# Antibody Fv variants against a HigA family antidote protein

The target was the addiction module antidote protein, HigA family, from Eggerthellaceae.

Target sequence: MILVSREPVHPGEFLREDYMPELGLTVATLAKRLGVSRQTVNDIVREKRGLSPEMCLRLGRLFGTTPQFWMNMQSKVDIWDSLALHEDEVMAIEPIEIAAIA

Starting Fv, numbered sequentially along each chain: VH: QVQLVQSGAEVKKPGASVKVSCKASGYTFTDHNMHWVRQAPGQGLEWMGYIIPKSGSAKYNEKFKGKATMTSDTSASTAYMELSSLRSDDTAVYYCARLNWWDGSFDYWGQGTTVTVSS VL: DIVMTQSPSTLSASVGDRVTITCKASQSILDLLAWYQQKPGKAPKLLISDAKTLQSGVPSRFSGSGSGTEFTLTISSLQPDDFATYFCQQVLGYPLTFGQGTKLEIK

Here is the predicted structure of the unmutated complex.
């Protein structure tokens, strides 16, 4: 049985496909605005690097969102990726049958 | 390979409008904003604004607000720029140029469309 | 607006010469600068991005240097194909702006 319905949107995809084009940002200018290297921005938007809590704070500050907006997207990706690695182990856990307490 | 092909030269009278097209091929049209640059005869390059194919929104250099209208048709991979209320000082070559999202340069340019405004 | 000022406006040189074109920004633009070459009747062609990065297919006699507010384009040994107008462009902020151009003439 599959526990997760569909692959979540990576926050890097959301940056690349929505925020950056709408604001006219490039990897170069986004990196400058965030105070990080271009390599960091590029790895995020290519979905090779996840968002740390610190990066979520920086993105929230820059874009006027909550940090949780970014962290929630990252959390969904992290759970999805972890399930892909550990599905057999997770599926082997027996659920507790609360209604069967006798 | 990336290619930007613009519509042909236009001769217009003052007060008319013109719509220049820029057809893109060799890349995913919605992955890059499309910019417009003008060059008056014997003059330098002047940035006019850009269209965002993903949303259909445009952003303009303040100098060209009310003069230029930038649109796109994603199904045709084509960007458009319309110039309204033409005057003789709108005579120029108009280029479309693709924004490189890594470094912000214009890595590919259309061949240019000459718009001549004369009475 | 970030003003880009090129010098000289016109440069006369001979085949084989080393030529240098300067571009100054009215404020720091870090390394966020592009150089373009334009031949008469043709679209501009990107030569250099990020102040120093040579684009694929551009001859190695072209080089860029500088950061902050002052940048140079150098052609180490001028060839007949290099006679053109050259533009710098800042890509830091909007409105995007170009230098006024440098016309490189043969003589």
């Amino acid at each position: 049985m599959i526990l997760v319905s569909r692959e979540p949107v990576h926050p890097g995809e959301f940056l690349r496909e929505d925020y950056m084009p709408e604001l006219g940002l490039t990897v170069a200018t986004l990196a400058k605005r965030l105070g990080v290297s271009r390599q960091t921005v590029n790895d995020i938007v290519r979905e090779k690097r996840g968002l740390s809590p610190e990066m979520c704070l920086r993105l929230g500050r820059l874009f006027g969102t909550t940090p949780q907006f970014w962290m929630n997207m990252q959390s969904k990706v992290d759970i999805w990726d972890s399930l892909a690695l550990h599905e057999d182990e997770v599926m082997a856990i027996e659920p507790i049958e609360i209604a069967a307490i006798a | 390979q990336v290619q930007l092909v613009q519509s042909g030269a236009e001769v217009k009278k003052p007060g008319a409008s013109v719509k220049v097209s820029c057809k893109a091929s060799g890349y995913t049209f919605t992955d890059h904003n499309m910019h417009w640059v003008r060059q008056a005869p014997g003059q330098g390059l002047e940035w006019m604004g850009y269209i965002i194919p993903k949303s259909g929104s445009a952003k303009y250099n303040e100098k060209f607000k009310g003069k230029a209208t930038m649109t796109s048709d994603t199904s045709a991979s084509t960007a458009y720029m319309e110039l309204s209320s033409l005057r003789s000082d709108d005579t120029a070559v108009y280029y479309c140029a693709r924004l490189n999202w890594w470094d912000g340069s214009f890595d590919y340019w259309g061949q240019g469309t000459t718009v001549t405004v004369s009475s | 607006d970030i003003v880009m000022t090129q010098s000289p406006s016109t440069l006369s040189a001979s085949v084989g010469d080393r030529v240098t074109i300067t571009c100054k920004a009215s404020q720091s633009i870090l390394d966020l600068l592009a150089w373009y070459q334009q031949k008469p009747g043709k679209a501009p062609k990107l030569l250099i991005s990020d102040a120093k990065t040579l684009q694929s297919g551009v001859p190695s006699r072209f080089s860029g240097s500088g950061s902050g507010t002052e940048f140079t384009l150098t052609i180490s040994s001028l060839q007949p194909d290099d006679f053109a107008t050259y533009f710098c462009q800042q890509v830091l902020g909007y409105p995007l702006t170009f230098g006024q151009g440098t016309k490189l003439e043969i003589k």

All structures and binding effects described here were predicted by computation, and none was measured.

1. The first variant carried heavy Gly104Met + light Leu92Tyr. The glycine had grazed target Thr26, and the leucine target Thr29 and Lys32. Against the starting design, this was predicted to be the weaker binder, so the start remained the incumbent. The variant could not be placed reliably on the target, leaving no contacts to explain the loss.

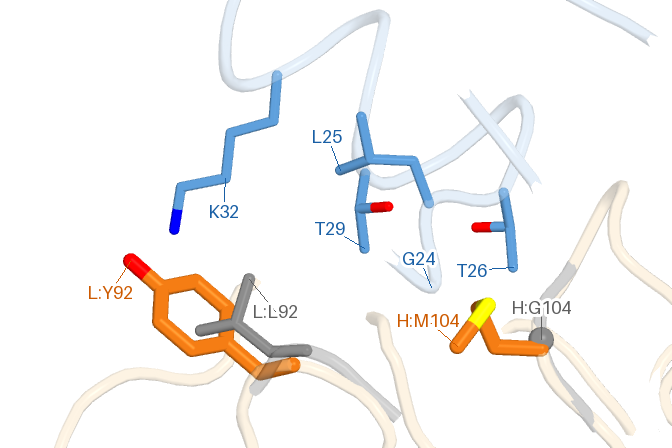
Heavy Gly104Met + light Leu92Tyr are overlaid on the starting pose near target Gly24, Leu25, Thr26, Thr29 and Lys32, with old side chains gray, new ones orange and target residues blue. The close-ups each come from a single predicted structure, whose polar contacts are dashed; the text goes by what most predictions agree on, which may be fewer bonds.

2. Light Leu92Asp changed only that leucine, at the fringe of target Thr29 and Lys32. The mutation was a predicted improvement and was carried forward. Asp92 lay against target Lys32 and formed a salt bridge with it, which suggested that a carboxylate made better use of the lysine than a loosely placed hydrocarbon had.

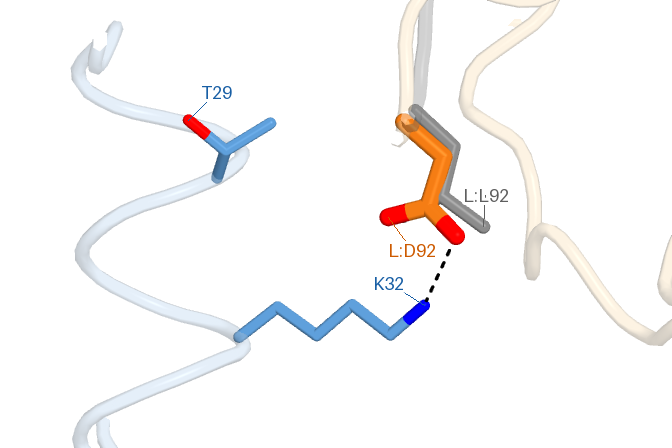
Light Leu92Asp is shown with target Thr29 and Lys32.

3. Light Leu32Ser shortened a CDR-L1 side chain that brushed target Ala28, Thr29, Lys32 and Arg38. The modelled interaction was far weaker than the incumbent's, and the leucine stayed. No dependable pose emerged, but the leucine may have filled space against this part of the target that a small polar serine could not.

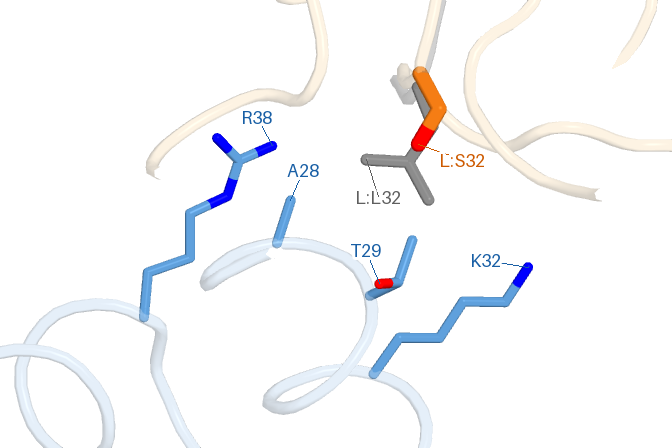
Light Leu32Ser is shown with target Ala28, Thr29, Lys32 and Arg38.

4. Heavy Tyr50Ile + Ser55His replaced two hydrogen-bonding residues in CDR-H2: the tyrosine had bonded to the backbone of target Gly24, and the serine to target Glu22. This variant was expected to bind less well than the incumbent and was dropped. Its placement was uncertain. Isoleucine cannot supply the tyrosine's hydrogen bond, though either mutation could have been responsible.

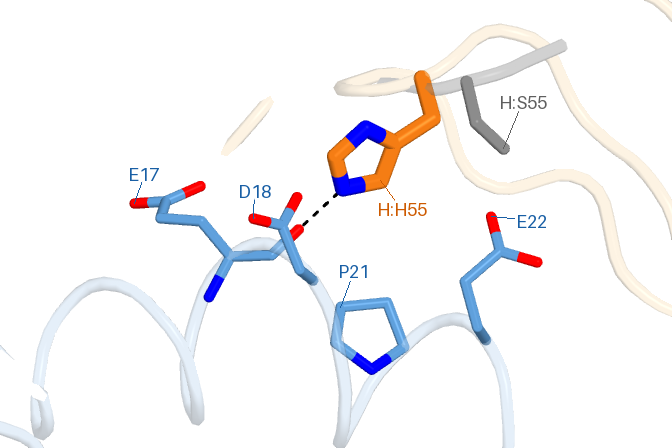
Heavy Ser55His is shown with target Glu17, Asp18, Pro21 and Glu22.

5. Heavy Ile52Leu + Gly104Ala altered the isoleucine resting on target Pro21 and Glu22 and the glycine at the edge of target Thr26. The pair was predicted to be a large setback and was discarded. Without a trustworthy structure, it was unclear whether the shifted branch or the added methyl group made such conservative changes so costly.

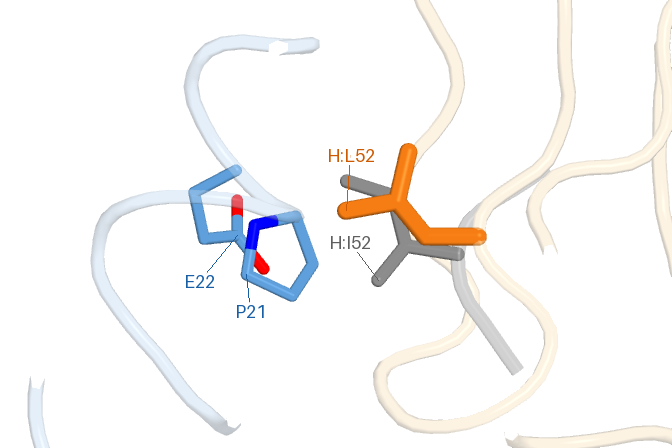
Heavy Ile52Leu is shown with target Pro21 and Glu22.

6. Heavy Trp101Ile + Gly104Ile changed the same glycine and a CDR-H3 tryptophan that covered target Met20, Pro21, Leu25 and Thr26, its backbone hydrogen-bonded to that of target Val27. The computed interaction was much weaker, and the incumbent stood. The binding geometry was unresolved. Losing the aromatic surface and crowding position 104 were both plausible causes.

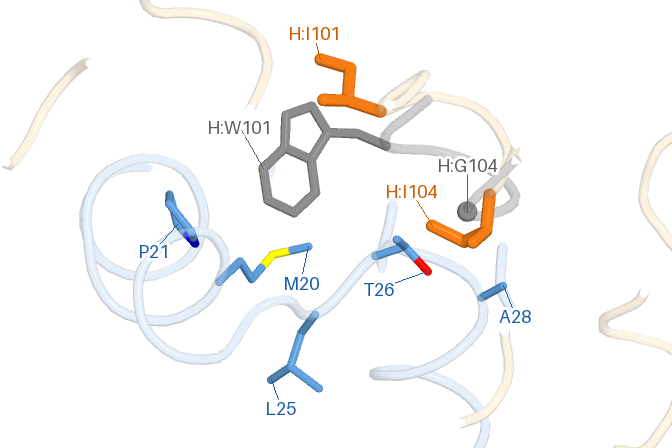
Heavy Trp101Ile + Gly104Ile are overlaid on the incumbent's pose near target Met20, Pro21, Leu25, Thr26 and Ala28.

7. Heavy Trp101Phe put a smaller ring in place of the indole lying across target Met20, Pro21, Leu25 and Thr26. This variant was predicted to be the stronger binder and became the incumbent. Phe101 kept the backbone bond and settled against target Arg16, Met20 and Val27, where a compact nonpolar ring apparently fitted better. Neighbouring shifts may have contributed: heavy Lys54 met target Pro21, and heavy Trp102 traded its packing against target Arg38 and Asn42 for a hydrogen bond to that asparagine.

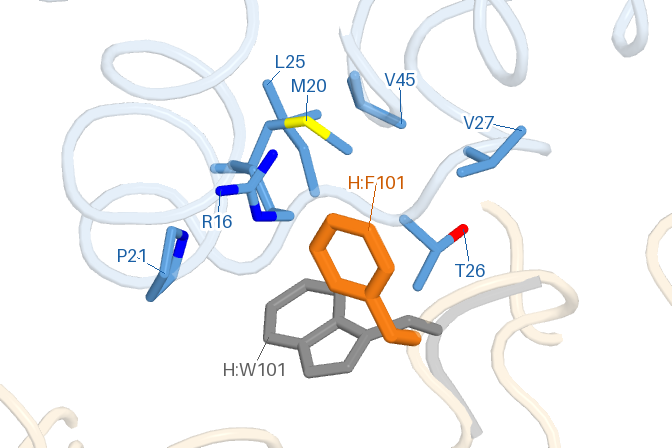
Heavy Trp101Phe is shown with target Arg16, Met20, Pro21, Leu25, Thr26, Val27 and Val45.

8. Heavy Trp102Val + Asp103Val changed the next two CDR-H3 residues. The tryptophan had leaned on target Val27 and hydrogen-bonded to target Asn42 and, backbone to backbone, Ala28. The aspartate had only skimmed target Thr26 and Ala28. The prediction was a severe setback, and neither was kept. No reliable complex was obtained, though adjacent β-branched residues might have distorted the loop where it paired with the target backbone.

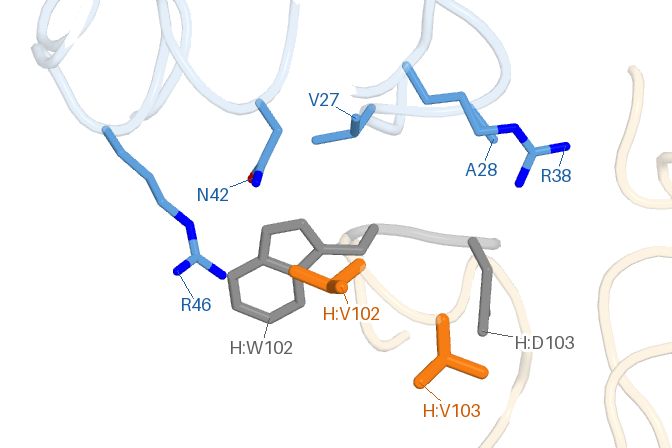
Heavy Trp102Val + Asp103Val are overlaid on the incumbent's pose near target Val27, Ala28, Arg38, Asn42 and Arg46.

9. Light Leu32Glu put a charge in place of the leucine, which by now rested on target Ala28. The Fv was predicted to hold the target far more weakly than the incumbent did, so the leucine was retained. The pose was again uncertain. Together with the serine result, this suggested a need for nonpolar bulk here, despite the basic target residues nearby.

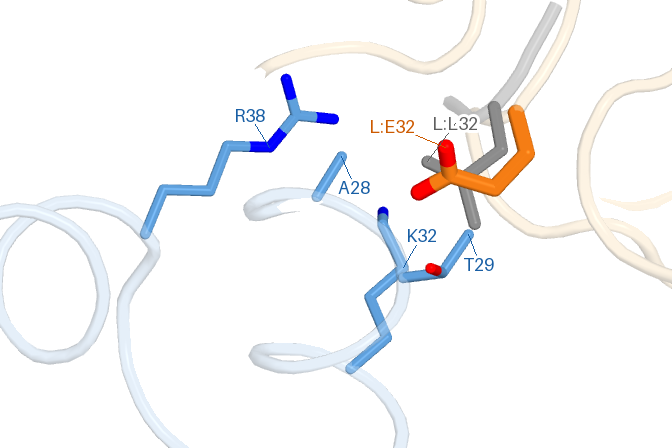
Light Leu32Glu is shown with target Ala28, Thr29, Lys32 and Arg38.

10. Heavy Gly104Arg + light Leu30Phe enlarged both the glycine beside target Thr26 and a leucine lying against target Lys32. Relative to the incumbent, the variant was computed to be a much weaker binder and was set aside. It gave no credible pose. Every replacement of heavy Gly104 had accompanied a loss, hinting at limited room or a need for glycine's flexibility, but none had been made alone.

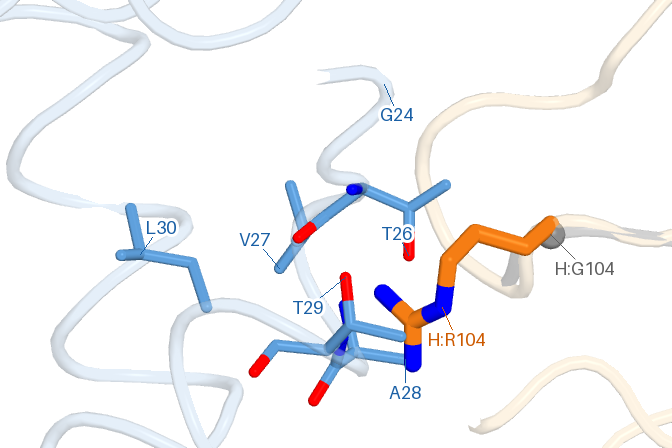
Heavy Gly104Arg is overlaid on the incumbent's pose near target Gly24, Thr26, Val27, Ala28, Thr29 and Leu30.

11. Heavy Ile52Glu + Phe101Tyr added polarity at two packing sites, the isoleucine on target Pro21 and Glu22 and the phenylalanine on target Arg16, Met20 and Val27. This was a large predicted setback and was not adopted. Glu52 touched only target Pro21, and Tyr101 kept only its backbone bond. Among other shifts, heavy Trp102 lost its hydrogen bond to target Asn42. Repulsion from target Glu22 and the lost ring packing could each have contributed.

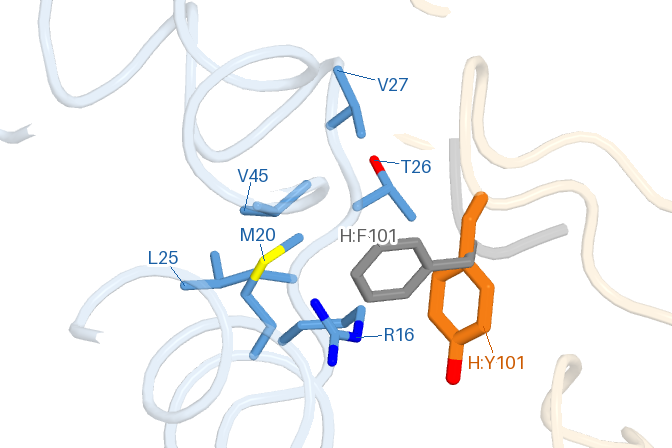
Heavy Phe101Tyr is shown with target Arg16, Met20, Leu25, Thr26, Val27 and Val45.

12. Heavy Trp102Asp removed the indole that contacted target Val27 and Asn42. The modelled interaction was stronger than the incumbent's, and the mutation was kept. Asp102 preserved the backbone bond to target Ala28 and formed a salt bridge with target Arg46, while heavy Lys54 slipped off target Pro21. A small acid probably suited this arginine-bearing region better than a large aromatic group.

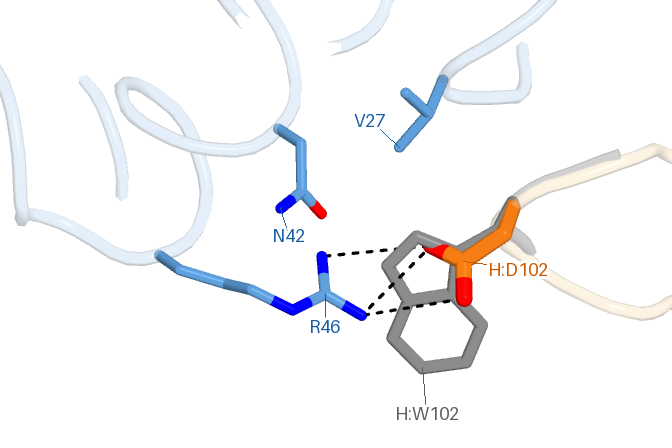
Heavy Trp102Asp is shown with target Val27, Asn42 and Arg46.

13. Heavy Phe101Tyr, now on its own, added a hydroxyl to the ring seated against target Arg16, Met20 and Val27. The variant was predicted to bind more weakly than the incumbent, so phenylalanine stayed. Tyr101 held the backbone bond but exchanged that packing for contact with target Pro21. The hydroxyl was probably hard to accommodate in the largely nonpolar site and displaced the ring.

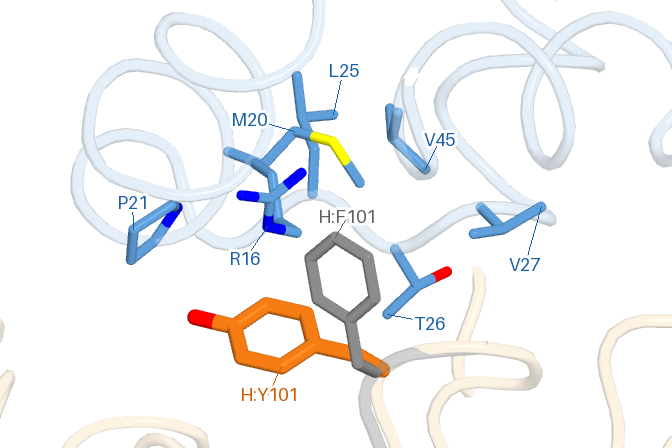
Heavy Phe101Tyr is shown with target Arg16, Met20, Pro21, Leu25, Thr26, Val27 and Val45.

14. Light Ser28Asp introduced an acid at a CDR-L1 position that scarcely reached target Lys32. It was predicted to be a wash, and the incumbent was unchanged. The aspartate remained just as peripheral and made no salt bridge, presumably because it sat too far from the lysine's amino group.

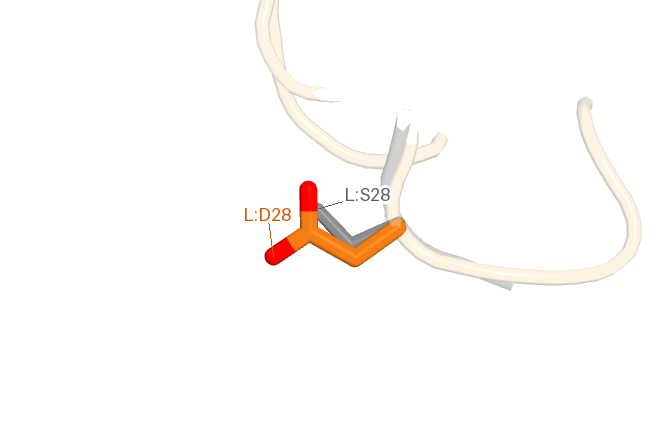
Light Ser28Asp is shown with no target residue close enough to be drawn.

15. Heavy Ile52Val + light Leu30Asp trimmed the isoleucine on target Pro21 and Glu22 and replaced the leucine on target Lys32. The computed interaction was stronger than the incumbent's, and both were carried forward. Each new residue kept its predecessor's packing, and light Asp30 added a salt bridge to target Lys32. Heavy Tyr50 gained contact with target Gly24 and a hydrogen bond to the backbone of target Glu22, while heavy Ser57 also bonded to that glutamate. The gain could have come from the charge pair, a closer seating of CDR-H2, or both.

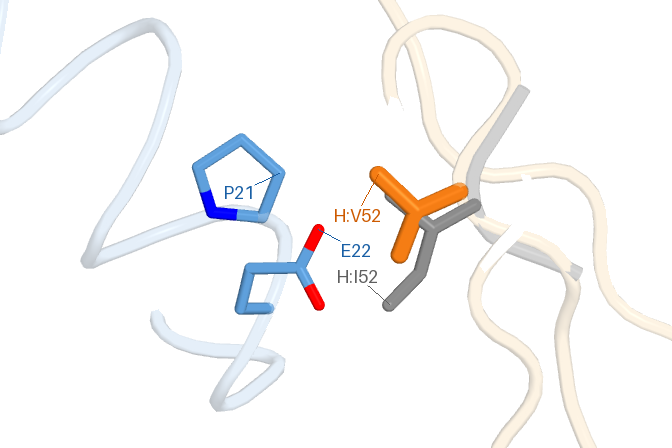
Heavy Ile52Val is shown with target Pro21 and Glu22.

16. Light Ile29Asn put an amide at a position in marginal contact with target Lys32. The predicted effect was about neutral, and the isoleucine was retained. Asn29 engaged the lysine no more closely, so this side chain seemed to contribute little to the interface.

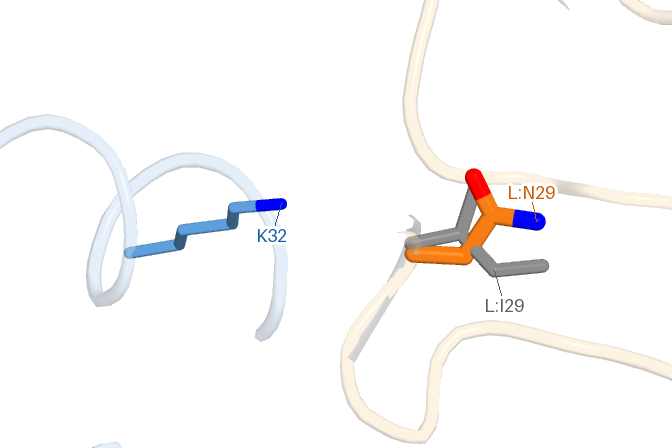
Light Ile29Asn is shown with target Lys32.

17. Heavy Leu99Tyr enlarged the CDR-H3 residue that sat against target Thr26. Compared with the incumbent, this was a predicted setback and was dropped. Tyr99 still touched the threonine and added a hydrogen bond to the backbone of target Gly24, so the contacts did not explain the loss.

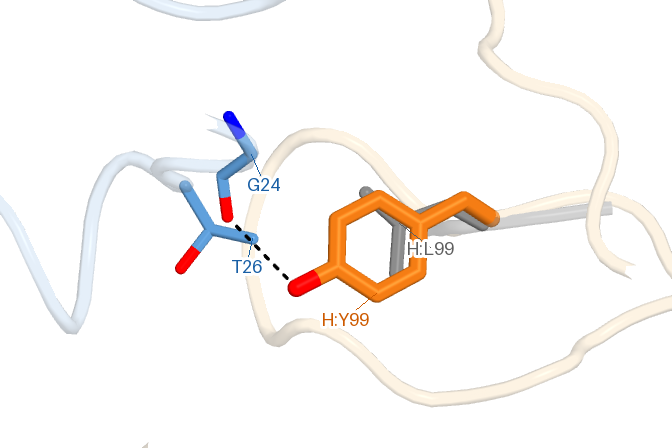
Heavy Leu99Tyr is shown with target Gly24 and Thr26.

18. Heavy Asn33Tyr + light Tyr94Leu changed two residues that each lay against a target residue and hydrogen-bonded to its backbone, Pro21 for the asparagine and Gly24 for the tyrosine. The modelled interaction was weaker, and the incumbent stood. Both positions kept their packing but lost those bonds, with heavy Tyr33 bonding to the backbone of target Arg16 instead. Heavy Tyr50 and Val52 also lost contacts with target Glu22. New hydrogen bonds from heavy Tyr50 and Asp102 apparently did not compensate, though neither mutation could be singled out.

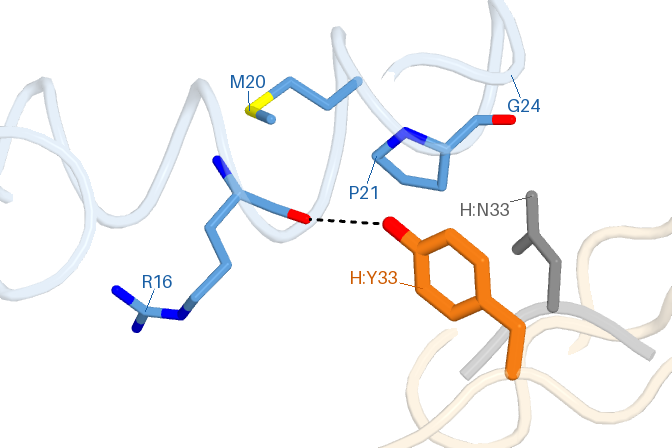
Heavy Asn33Tyr is shown with target Arg16, Met20, Pro21 and Gly24.

The best design overall was variant 15, carrying heavy Ile52Val + Trp101Phe + Trp102Asp and light Leu30Asp + Leu92Asp. It was predicted to bind far better than the start, with a confidently modelled interface.

Final sequence: VH: QVQLVQSGAEVKKPGASVKVSCKASGYTFTDHNMHWVRQAPGQGLEWMGYIVPKSGSAKYNEKFKGKATMTSDTSASTAYMELSSLRSDDTAVYYCARLNFDDGSFDYWGQGTTVTVSS VL: DIVMTQSPSTLSASVGDRVTITCKASQSIDDLLAWYQQKPGKAPKLLISDAKTLQSGVPSRFSGSGSGTEFTLTISSLQPDDFATYFCQQVDGYPLTFGQGTKLEIK

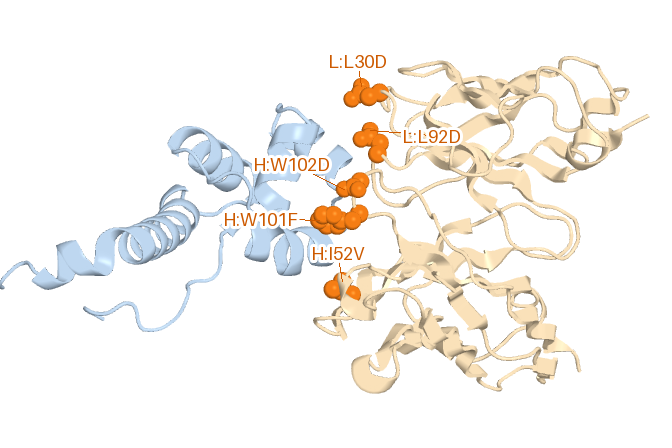
The whole final complex is shown with the target pale blue, the binder pale orange and the side chains that differ from the start as orange spheres.

The predictions favored acids within direct reach of the target's basic residues: light Asp30 and Asp92 at target Lys32, and light Asp31 and Asp50 at target Arg38. Aspartate was also preferred at heavy 102, although its bridge to target Arg46 was absent from the final model. In CDR-H3, they favored phenylalanine at heavy 101, against target Arg16, Met20 and Val27, with the backbone of heavy 101 and 102 bonded to that of target Val27 and Ala28.

Modest aliphatic side chains suited heavy 52 over target Pro21 and Glu22, heavy 99 on target Thr26, and light 32 near target Ala28. Heavy Asn33, heavy Tyr50 and light Tyr94 supplied hydrogen bonds to the target backbone from Pro21 to Gly24, while heavy Lys54 paired with target Glu17, and heavy Ser55 and Ser57 with target Glu22.

The predictions argued against serine or glutamate at light 32 and tyrosine at heavy 99 or 101. On the weaker evidence of paired mutations, they also disfavored replacing heavy Gly104, placing an acid at heavy 52, or giving up the side chains that bonded to the target backbone.